Shaping a nanobody against cyanobacterial MazF

The target is a protein from Cyanophyceae belonging to the MazF toxin family. Its site combines a largely hydrophobic patch around the C-terminal helix with neighbouring strands and loops.

Target sequence: MQNYQPGSVILLKLPFSDAVTFKLRPVLLLLDTGDNDVIVARITSQITQTAFDVEIIEWQQAGLMRPSVVRLHKLNTVEKRLLERQLGTLQSNDWEKVRQHINQIWSSI

Starting nanobody: QLQLVESGGGLVQAGGSMRLSCAASRNSRMALHGWHRQAPGKQRELVAKILAHFIAYADSVKGRFTISRDNTKNTVYLQMNSLKVEDTAVYYCAALSIEEAKLYWGQGTQVTVSS

Predicted structure:
Amino acid sequence: MQNYQPGSVILLKLPFSDAVTFKLRPVLLLLDTGDNDVIVARITSQITQTAFDVEIIEWQQAGLMRPSVVRLHKLNTVEKRLLERQLGTLQSNDWEKVRQHINQIWSSI
Amino acid sequence: QLQLVESGGGLVQAGGSMRLSCAASRNSRMALHGWHRQAPGKQRELVAKILAHFIAYADSVKGRFTISRDNTKNTVYLQMNSLKVEDTAVYYCAALSIEEAKLYWGQGTQVTVSS
């Protein structure tokens, strides 16, 4: 049983079209919905940034291997069983920036 | 110039239904979407907003209106059921662009609910 907390950086299992092989991608856990599902945001090391990206300053301490951003327009609800393992946790300053940015986006409209 | 374009407004009897649509005038990526309305003599108010699966509604429309997004067409809808005369307003769609961090508004579409 995996009980991840908000702010956790986790490898997500993404199935290929054959439904047998999987690719692992880092995600940020935002919320446990309390029913075997979690809400996650994509993490990427791509250099292109959007207004919905939050730079992770302490990416090494969060368990990432490259400078990365959280992509807040790439949110998914996923089953907890697809969460393979935790890489780390966002440092408090990075987590607070994510929380503030989500609230700013949500309140802009 | 990028614009949001509403469609689907018009005249409807109380108790009826109507669906509004909102699309960008160009192929542009939008993330946060919303519907606002402005009745005569009143301030513009939020009706519904959506970001991925996060959705919020104004209390006055909960249970009657549904916001949704077609990811394949990048179009946002407002399904309005059990319409009331007080729903009469100009309805505006809004969206926050991914590339520009800019809030866009449509020009509005009139919804008139007659008793």
């Amino acid at each position: 049983m995996q009980n991840y907390q908000p702010g956790s950086v986790i490898l997500l299992k993404l199935p290929f079209s054959d439904a047998v092989t999987f690719k692992l991608r880092p995600v940020l856990l935002l919320l446990d919905t309390g029913d075997n599902d979690v809400i996650v945001a994509r993490i990427t090391s791509q250099i292109t940034q959007t207004a919905f990206d939050v730079e992770i300053i302490e990416w090494q301490q969060a368990g990432l291997m490259r400078p990365s951003v959280v992509r807040l327009h790439k949110l998914n609800t996923v089953e907890k069983r697809l969460l393979e393992r935790q890489l780390g946790t966002l440092q408090s300053n990075d987590w607070e920036k994510v929380r503030q940015h989500i609230n700013q986006i949500w309140s802009s409209i | 110039q990028l614009q949001l374009v509403e469609s689907g407004g018009g005249l409807v009897q109380a108790g009826g239904s109507m669906r509004l649509s909102c699309a960008a005038s160009r192929n542009s990526r939008m993330a946060l979407h919303g519907w606002h309305r402005q009745a005569p003599g009143k301030q513009r108010e939020l009706v519904a907003k959506i970001l991925a699966h996060f959705i919020a509604y104004a209390d006055s429309v909960k249970g009657r209106f549904t916001i949704s997004r077609d990811n394949t067409k990048n179009t946002v809808y407002l399904q309005m059921n059990s319409l009331k005369v007080e729903d009469t307003a100009v309805y505006y769609c809004a969206a926050l662009s991914i590339e520009e961090a800019k809030l866009y508004w449509g020009q509005g579409t009139q919804v008139t609910v007659s008793s």

All structures here are computed, and every statement about binding comes from a prediction rather than a measurement. Residues are numbered sequentially along each chain, not by an antibody scheme.

At the start, the binder's CDR2 loop gathers around target Trp106, Leu32 in CDR1 lies against target Ile105, Trp106 and Ile109, and CDR3 reaches target Phe52. Each variant is made from, and compared with, the best design so far, called the parent.

With Ala94Phe and Ala101Ile, the binder is predicted to bind far less avidly. In the parent, these CDR3 alanines touch target Ile109 and Ala51, respectively. The variant has no reliable placement on the target, so crowding by either larger side chain is only a guess.

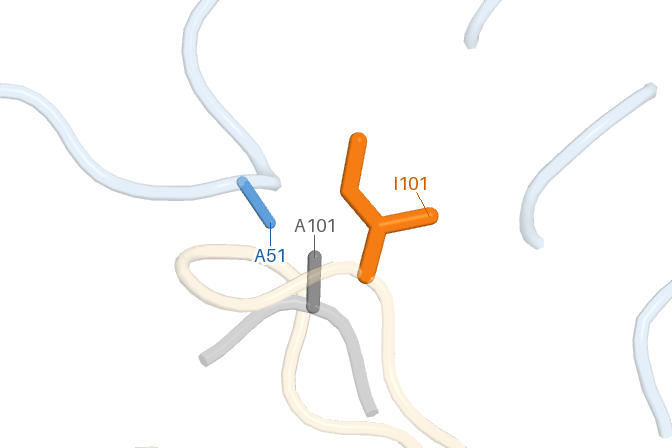
Ala101Ile near target Ala51, overlaid on the parent's pose, with the old side chain gray, the new one orange and the target blue. The close-ups each come from a single predicted structure, whose polar contacts are dashed; some don't hold up in repeat predictions, and the text doesn't count them.

Set against the parent, the Leu32Ser and Ser97Val variant shows far inferior predicted binding, with no dependable pose. Binder Ser97 only grazes target Phe52, whereas Leu32 rests on target Ile105, Trp106 and Ile109. A small polar serine on that hydrophobic surface is the likelier cause, though neither mutation is isolated.

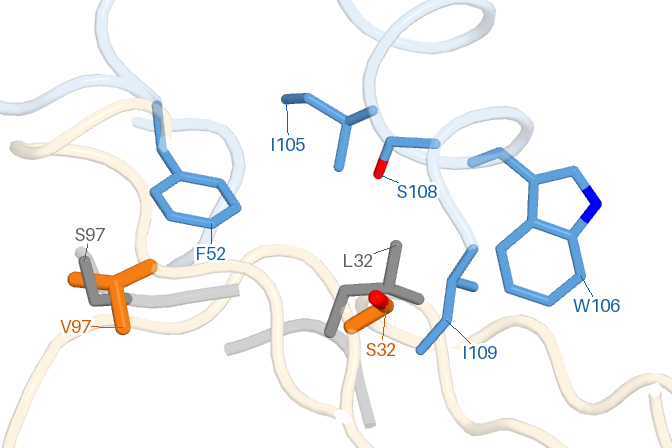
Leu32Ser and Ser97Val on the parent's pose, near target Phe52, Ile105, Trp106 and Ile109.

For Ala31Leu, the computed consequence for complex formation is a large gain. This CDR1 alanine touches only target Phe52, while leucine also reaches His73 and Ile105, probably filling space between the target's loops and helix. Nearby contacts shift too: binder Phe54, for example, trades target Leu75 for target Leu31. This variant becomes the parent.

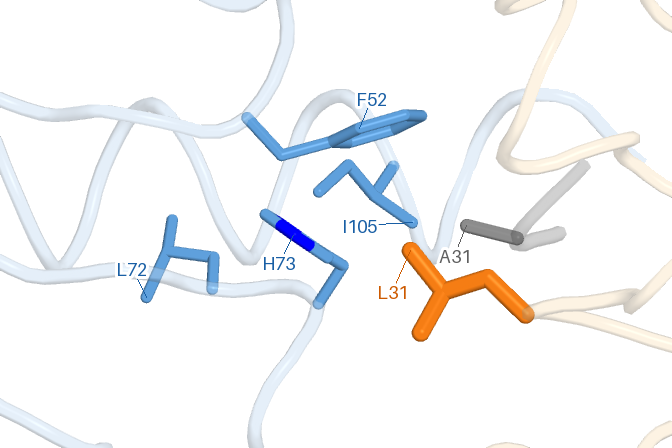
Ala31Leu among target Phe52, Leu72, His73 and Ile105.

Leu31Val is predicted to be strongly affinity-lowering. Valine keeps target Phe52 and His73 but, like the original alanine, falls short of Ile105. Being hydrophobic seems insufficient here without the length to span the gap, and leucine stays.

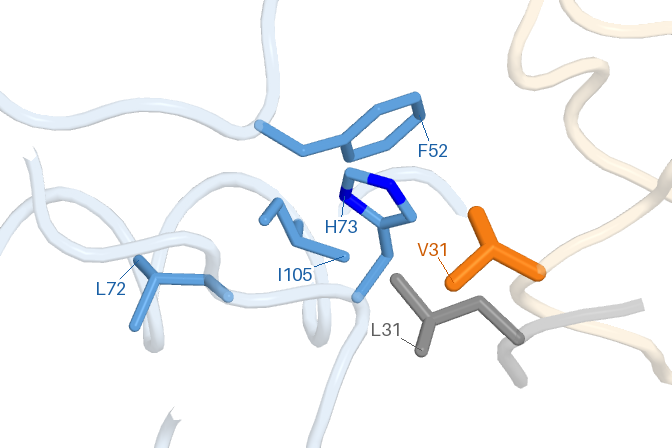
Leu31Val among target Phe52, Leu72, His73 and Ile105.

With Lys49Phe, Leu51Tyr, Ile55Tyr and Ile98Met, the modelled binder appears to bind much less tightly, and in a different pose. Phe49 meets target Asn103 and Trp106 but cannot make lysine's hydrogen bond to the Trp106 backbone. Tyr51 exchanges target Trp106 for Ile102, while Tyr55 and Met98 find no lasting partner. The loss cannot be assigned to any one mutation.

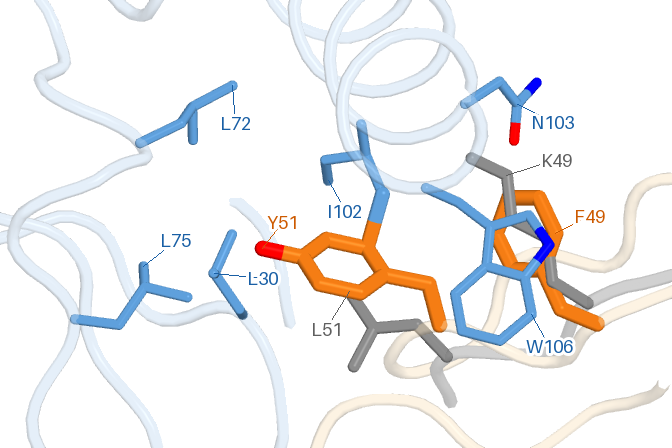
Lys49Phe and Leu51Tyr near target Leu75, Ile102, Asn103 and Trp106, with the parent overlaid on the new pose.

As I read the prediction, Gly34Arg with Phe54Tyr is a large loss for binding, and no convincing complex emerges. Binder Gly34 brushes target Ile109, where arginine may lack room. Binder Phe54 lies against target Leu31, Ile39 and Trp106, a nonpolar setting that might not suit an added hydroxyl.

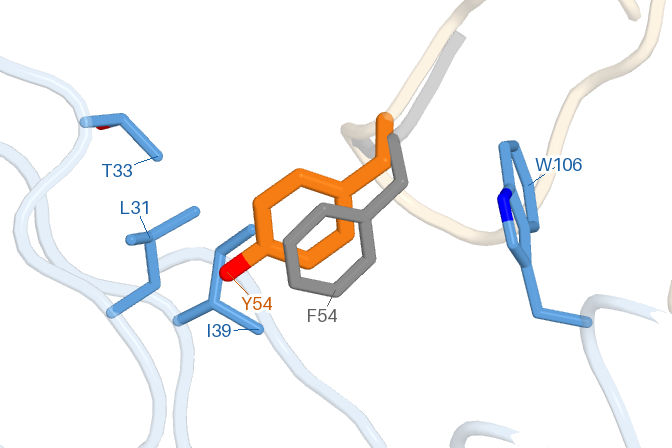
Phe54Tyr on the parent's pose, near target Leu31, Thr33, Ile39 and Trp106.

With Leu51Ile, the binder is expected to bind far less avidly. The parent's leucine sits against target Leu75 and Trp106, and the variant cannot be placed with confidence. Isoleucine is the same size but branches closer to the backbone, which suggests that shape matters at this CDR2 position.

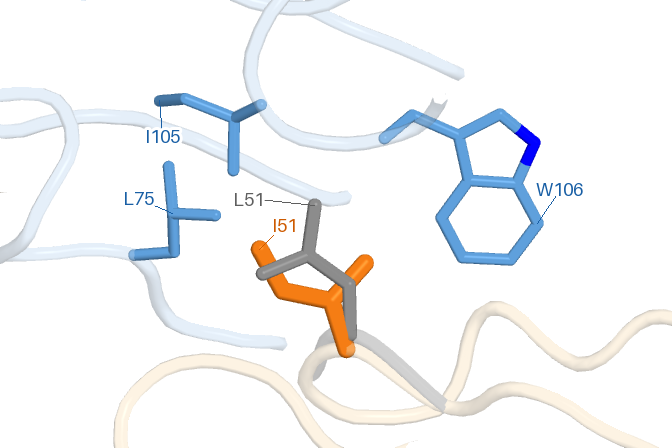
Leu51Ile on the parent's pose, near target Leu75, Ile105 and Trp106.

The Lys49Trp and Ala94Thr variant is computed to bind far worse than the parent, and its pose is uncertain. Binder Ala94 only skims target Ile109, but Lys49 hydrogen-bonds to the backbone of target Trp106. A rigid indole probably cannot reproduce that bond, although threonine may also contribute to the loss.

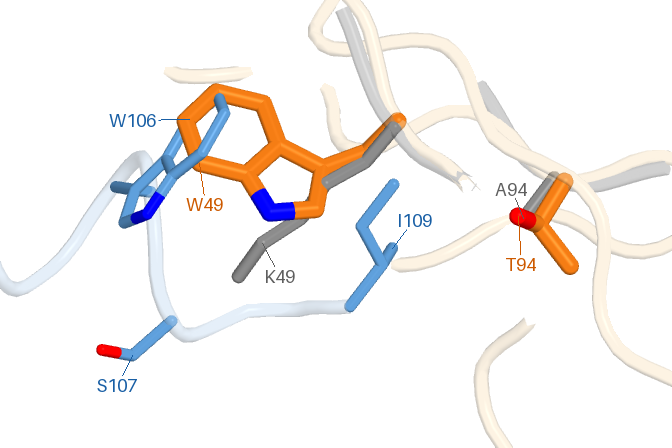
Lys49Trp and Ala94Thr on the parent's pose, near target Trp106, Ser107 and Ile109.

Together, Ala52Val, His53Lys, Phe54Val and Leu103Val bring a predicted gain in complex formation. Where binder His53 leaned on target Ile39, Lys53 touches target Thr33 and Thr77 and forms salt bridges with Asp35 and Asp37. Val52 retains target Leu75, Val54 keeps only target Trp106, and Val103 touches target Ser108 as well as Ile109. Pairing a positive charge with the acidic patch is an appealing but unproven explanation. All four mutations are carried forward.

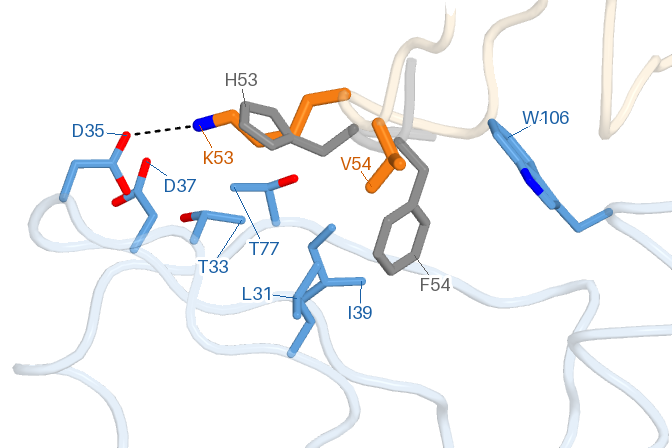
His53Lys and Phe54Val near target Thr33, Asp35, Asp37, Ile39, Thr77 and Trp106.

Leu32Ile is computed to be strongly affinity-lowering. In this parent, leucine contacts target Trp106 and Ile109. The variant gives no trustworthy pose, so the contacts cannot explain the result; perhaps the altered branching fits these surroundings poorly.

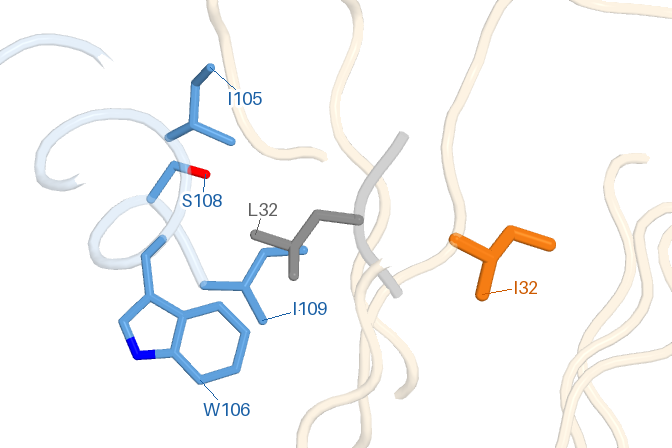
Leu32Ile on the parent's pose, near target Ile105, Trp106, Ser108 and Ile109.

With Leu31Gly, Lys49Arg, Lys53Val and Leu96Phe, the modelled binder appears to bind far less tightly and has no clear orientation. Glycine removes the side chain spanning target Phe52, His73 and Ile105, and valine cannot form salt bridges with the target's aspartates. Either could be costly, as could the larger residues beside target Trp106 and Phe52.

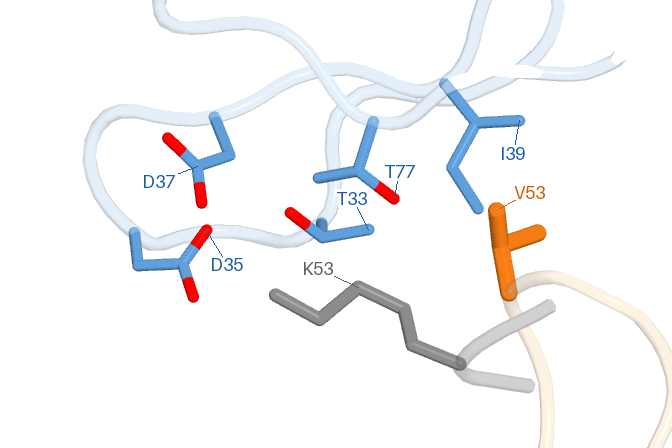
Lys53Val on the parent's pose, near target Thr33, Asp35, Asp37 and Thr77.

The way I see it, Arg29Gln is a non-event for predicted binding. The CDR1 arginine sits near target Lys74, another positive charge, while glutamine makes no persistent contact. Any repulsion is presumably weak, perhaps screened by water. The parent keeps Arg29.

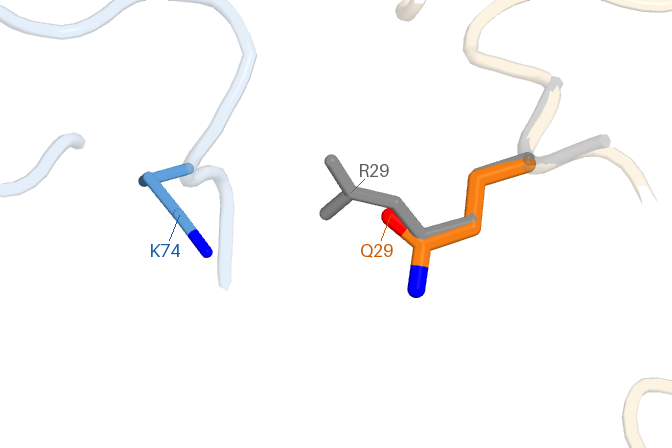
Arg29Gln near target Lys74.

With Leu32Ile and His33Ala, the binder is predicted to bind more avidly, and this variant becomes the parent. Ile32 reaches target Ile105 as well as Trp106 and Ile109. Binder Lys49 regains a contact with target Ile109, and Leu51 picks up target Ile105. Binder His33 only brushed Ile109, and Ala33 has no steady partner. Because Leu32Ile alone fared so badly on the same parent, His33Ala makes the difference, possibly by giving the loop room to accommodate isoleucine. Its effect alone is untested.

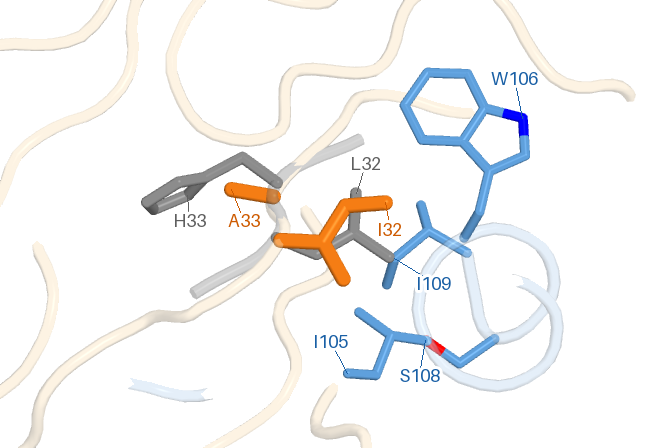
Leu32Ile and His33Ala near target Ile105, Trp106, Ser108 and Ile109.

Set against the parent, the Ala33Trp, Leu51Met, Val54Trp and Leu96Trp variant has far inferior computed binding. Trp96 adds target Ile109, but Met51 loses target Leu75 and Ile105, Trp54 leaves target Trp106 for target Leu31, and Trp33 finds no stable contact. Binder Leu31 also loses target His73. The added bulk seems to disturb more packing than it creates.

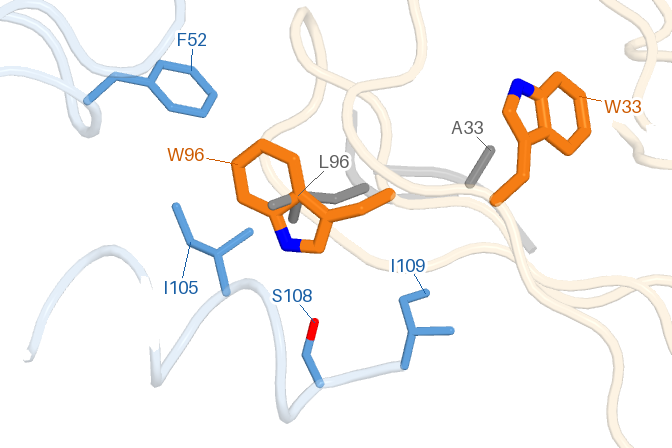
Leu96Trp and Ala33Trp near target Phe52, Ile105, Ser108 and Ile109.

For Val54Ala, Leu96Ile, Ile98Val and Val103Leu, the predicted consequence is a large loss in complex formation. Binder positions 54 and 98 keep their partners, but positions 96 and 51 lose target Ile105, position 103 loses target Ser108, and Ala94 loses target Ile109. These conservative changes together appear to loosen the fit around the target's C-terminus.

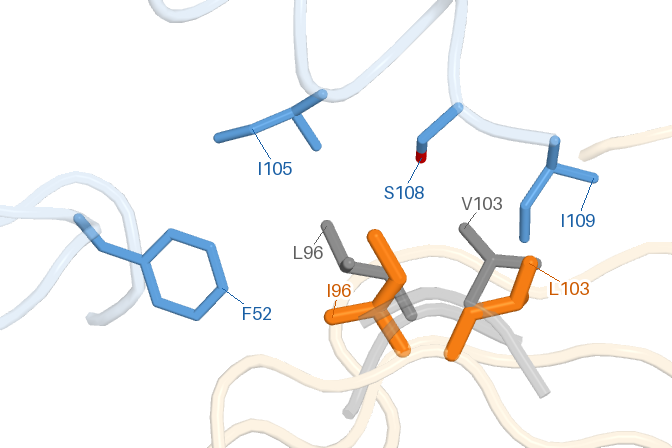
Leu96Ile and Val103Leu near target Phe52, Ile105, Ser108 and Ile109.

The Gly34Phe and Ala56Ser variant is predicted to be sharply affinity-lowering, with no credible bound arrangement. As with arginine earlier, a large residue at position 34 may not fit beside target Ile109. Serine also adds polarity where Ala56 rests on target Trp106, so the cause remains ambiguous.

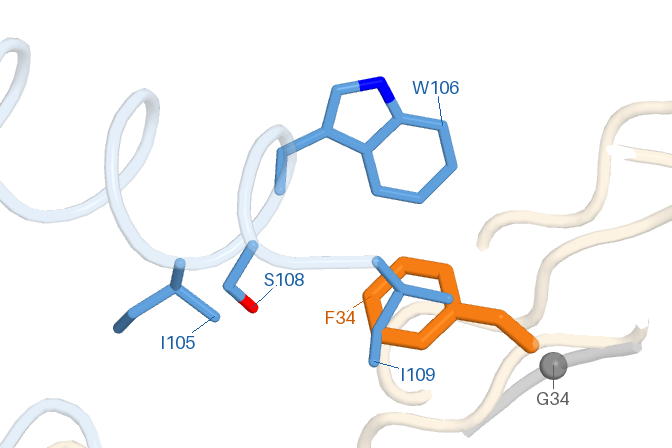
Gly34Phe on the parent's pose, near target Ile105, Trp106, Ser108 and Ile109.

With Leu51Phe, Ala94Ser, Ser97Arg and Val103Tyr, the modelled binder appears to bind much less tightly, and its placement is unresolved. Aromatic rings may be too bulky where Leu51 meets target Leu75, Ile105 and Trp106, or where Val103 meets target Ser108 and Ile109. The other mutations introduce a hydroxyl near target Ile109 and a charge near Phe52, both nonpolar residues.

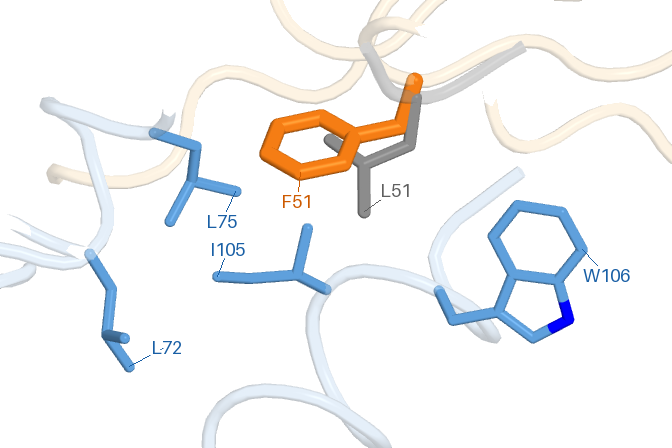
Leu51Phe on the parent's pose, near target Leu72, Leu75, Ile105 and Trp106.

I read Ile32Ala with Ile98Ala as a loss for predicted binding, though a milder one than the earlier losses. Ala32 keeps target Ile109 but no longer reaches Ile105 or Trp106, and Ala98 merely grazes target His73 and Phe52. Binder His36, Leu51 and Ala94 also lose contacts. The shorter side chains probably leave gaps, and the parent stands.

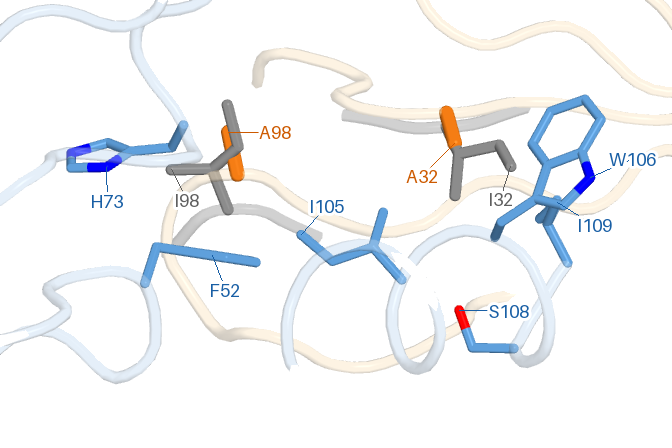
Ile32Ala and Ile98Ala near target Phe52, His73, Ile105, Trp106 and Ile109.

The best design overall carries Ala31Leu, Leu32Ile, His33Ala, Ala52Val, His53Lys, Phe54Val and Leu103Val. Its interface is confidently modelled, and it is predicted to bind far better than the starting nanobody.

Final sequence: QLQLVESGGGLVQAGGSMRLSCAASRNSRMLIAGWHRQAPGKQRELVAKILVKVIAYADSVKGRFTISRDNTKNTVYLQMNSLKVEDTAVYYCAALSIEEAKVYWGQGTQVTVSS

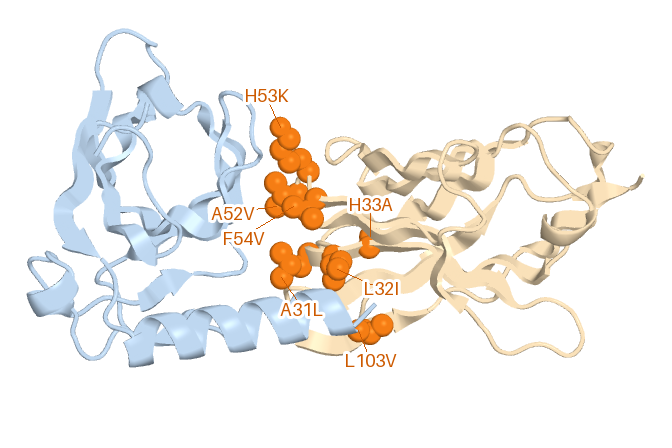
The final complex, with the target pale blue, the binder pale orange and side chains that differ from the start as orange spheres.

Against this target, the predictions favor closely fitted aliphatic side chains around target Phe52, Ile105, Trp106 and Ile109. The clearest cases are leucine at binder position 31, long enough to link Phe52 and His73 to Ile105, and leucine rather than isoleucine at 51. Position 32 suits a substantial hydrophobic residue, with isoleucine favored only alongside Ala33. Binder Val52, Val54, Leu96, Ile98 and Val103 extend this packing, although their evidence comes from combined mutations.

With the same caveat, the predictions favor binder Lys49 for its hydrogen bond to the target's Trp106 backbone, Lys53 facing target Asp35 and Asp37, and small residues at binder positions 34, 56, 94 and 101. The charge at 29 seems to matter little. They argue against crowding the interface with new aromatic rings, cutting back the side chains at 31 and 32, and assuming that leucine and isoleucine are interchangeable.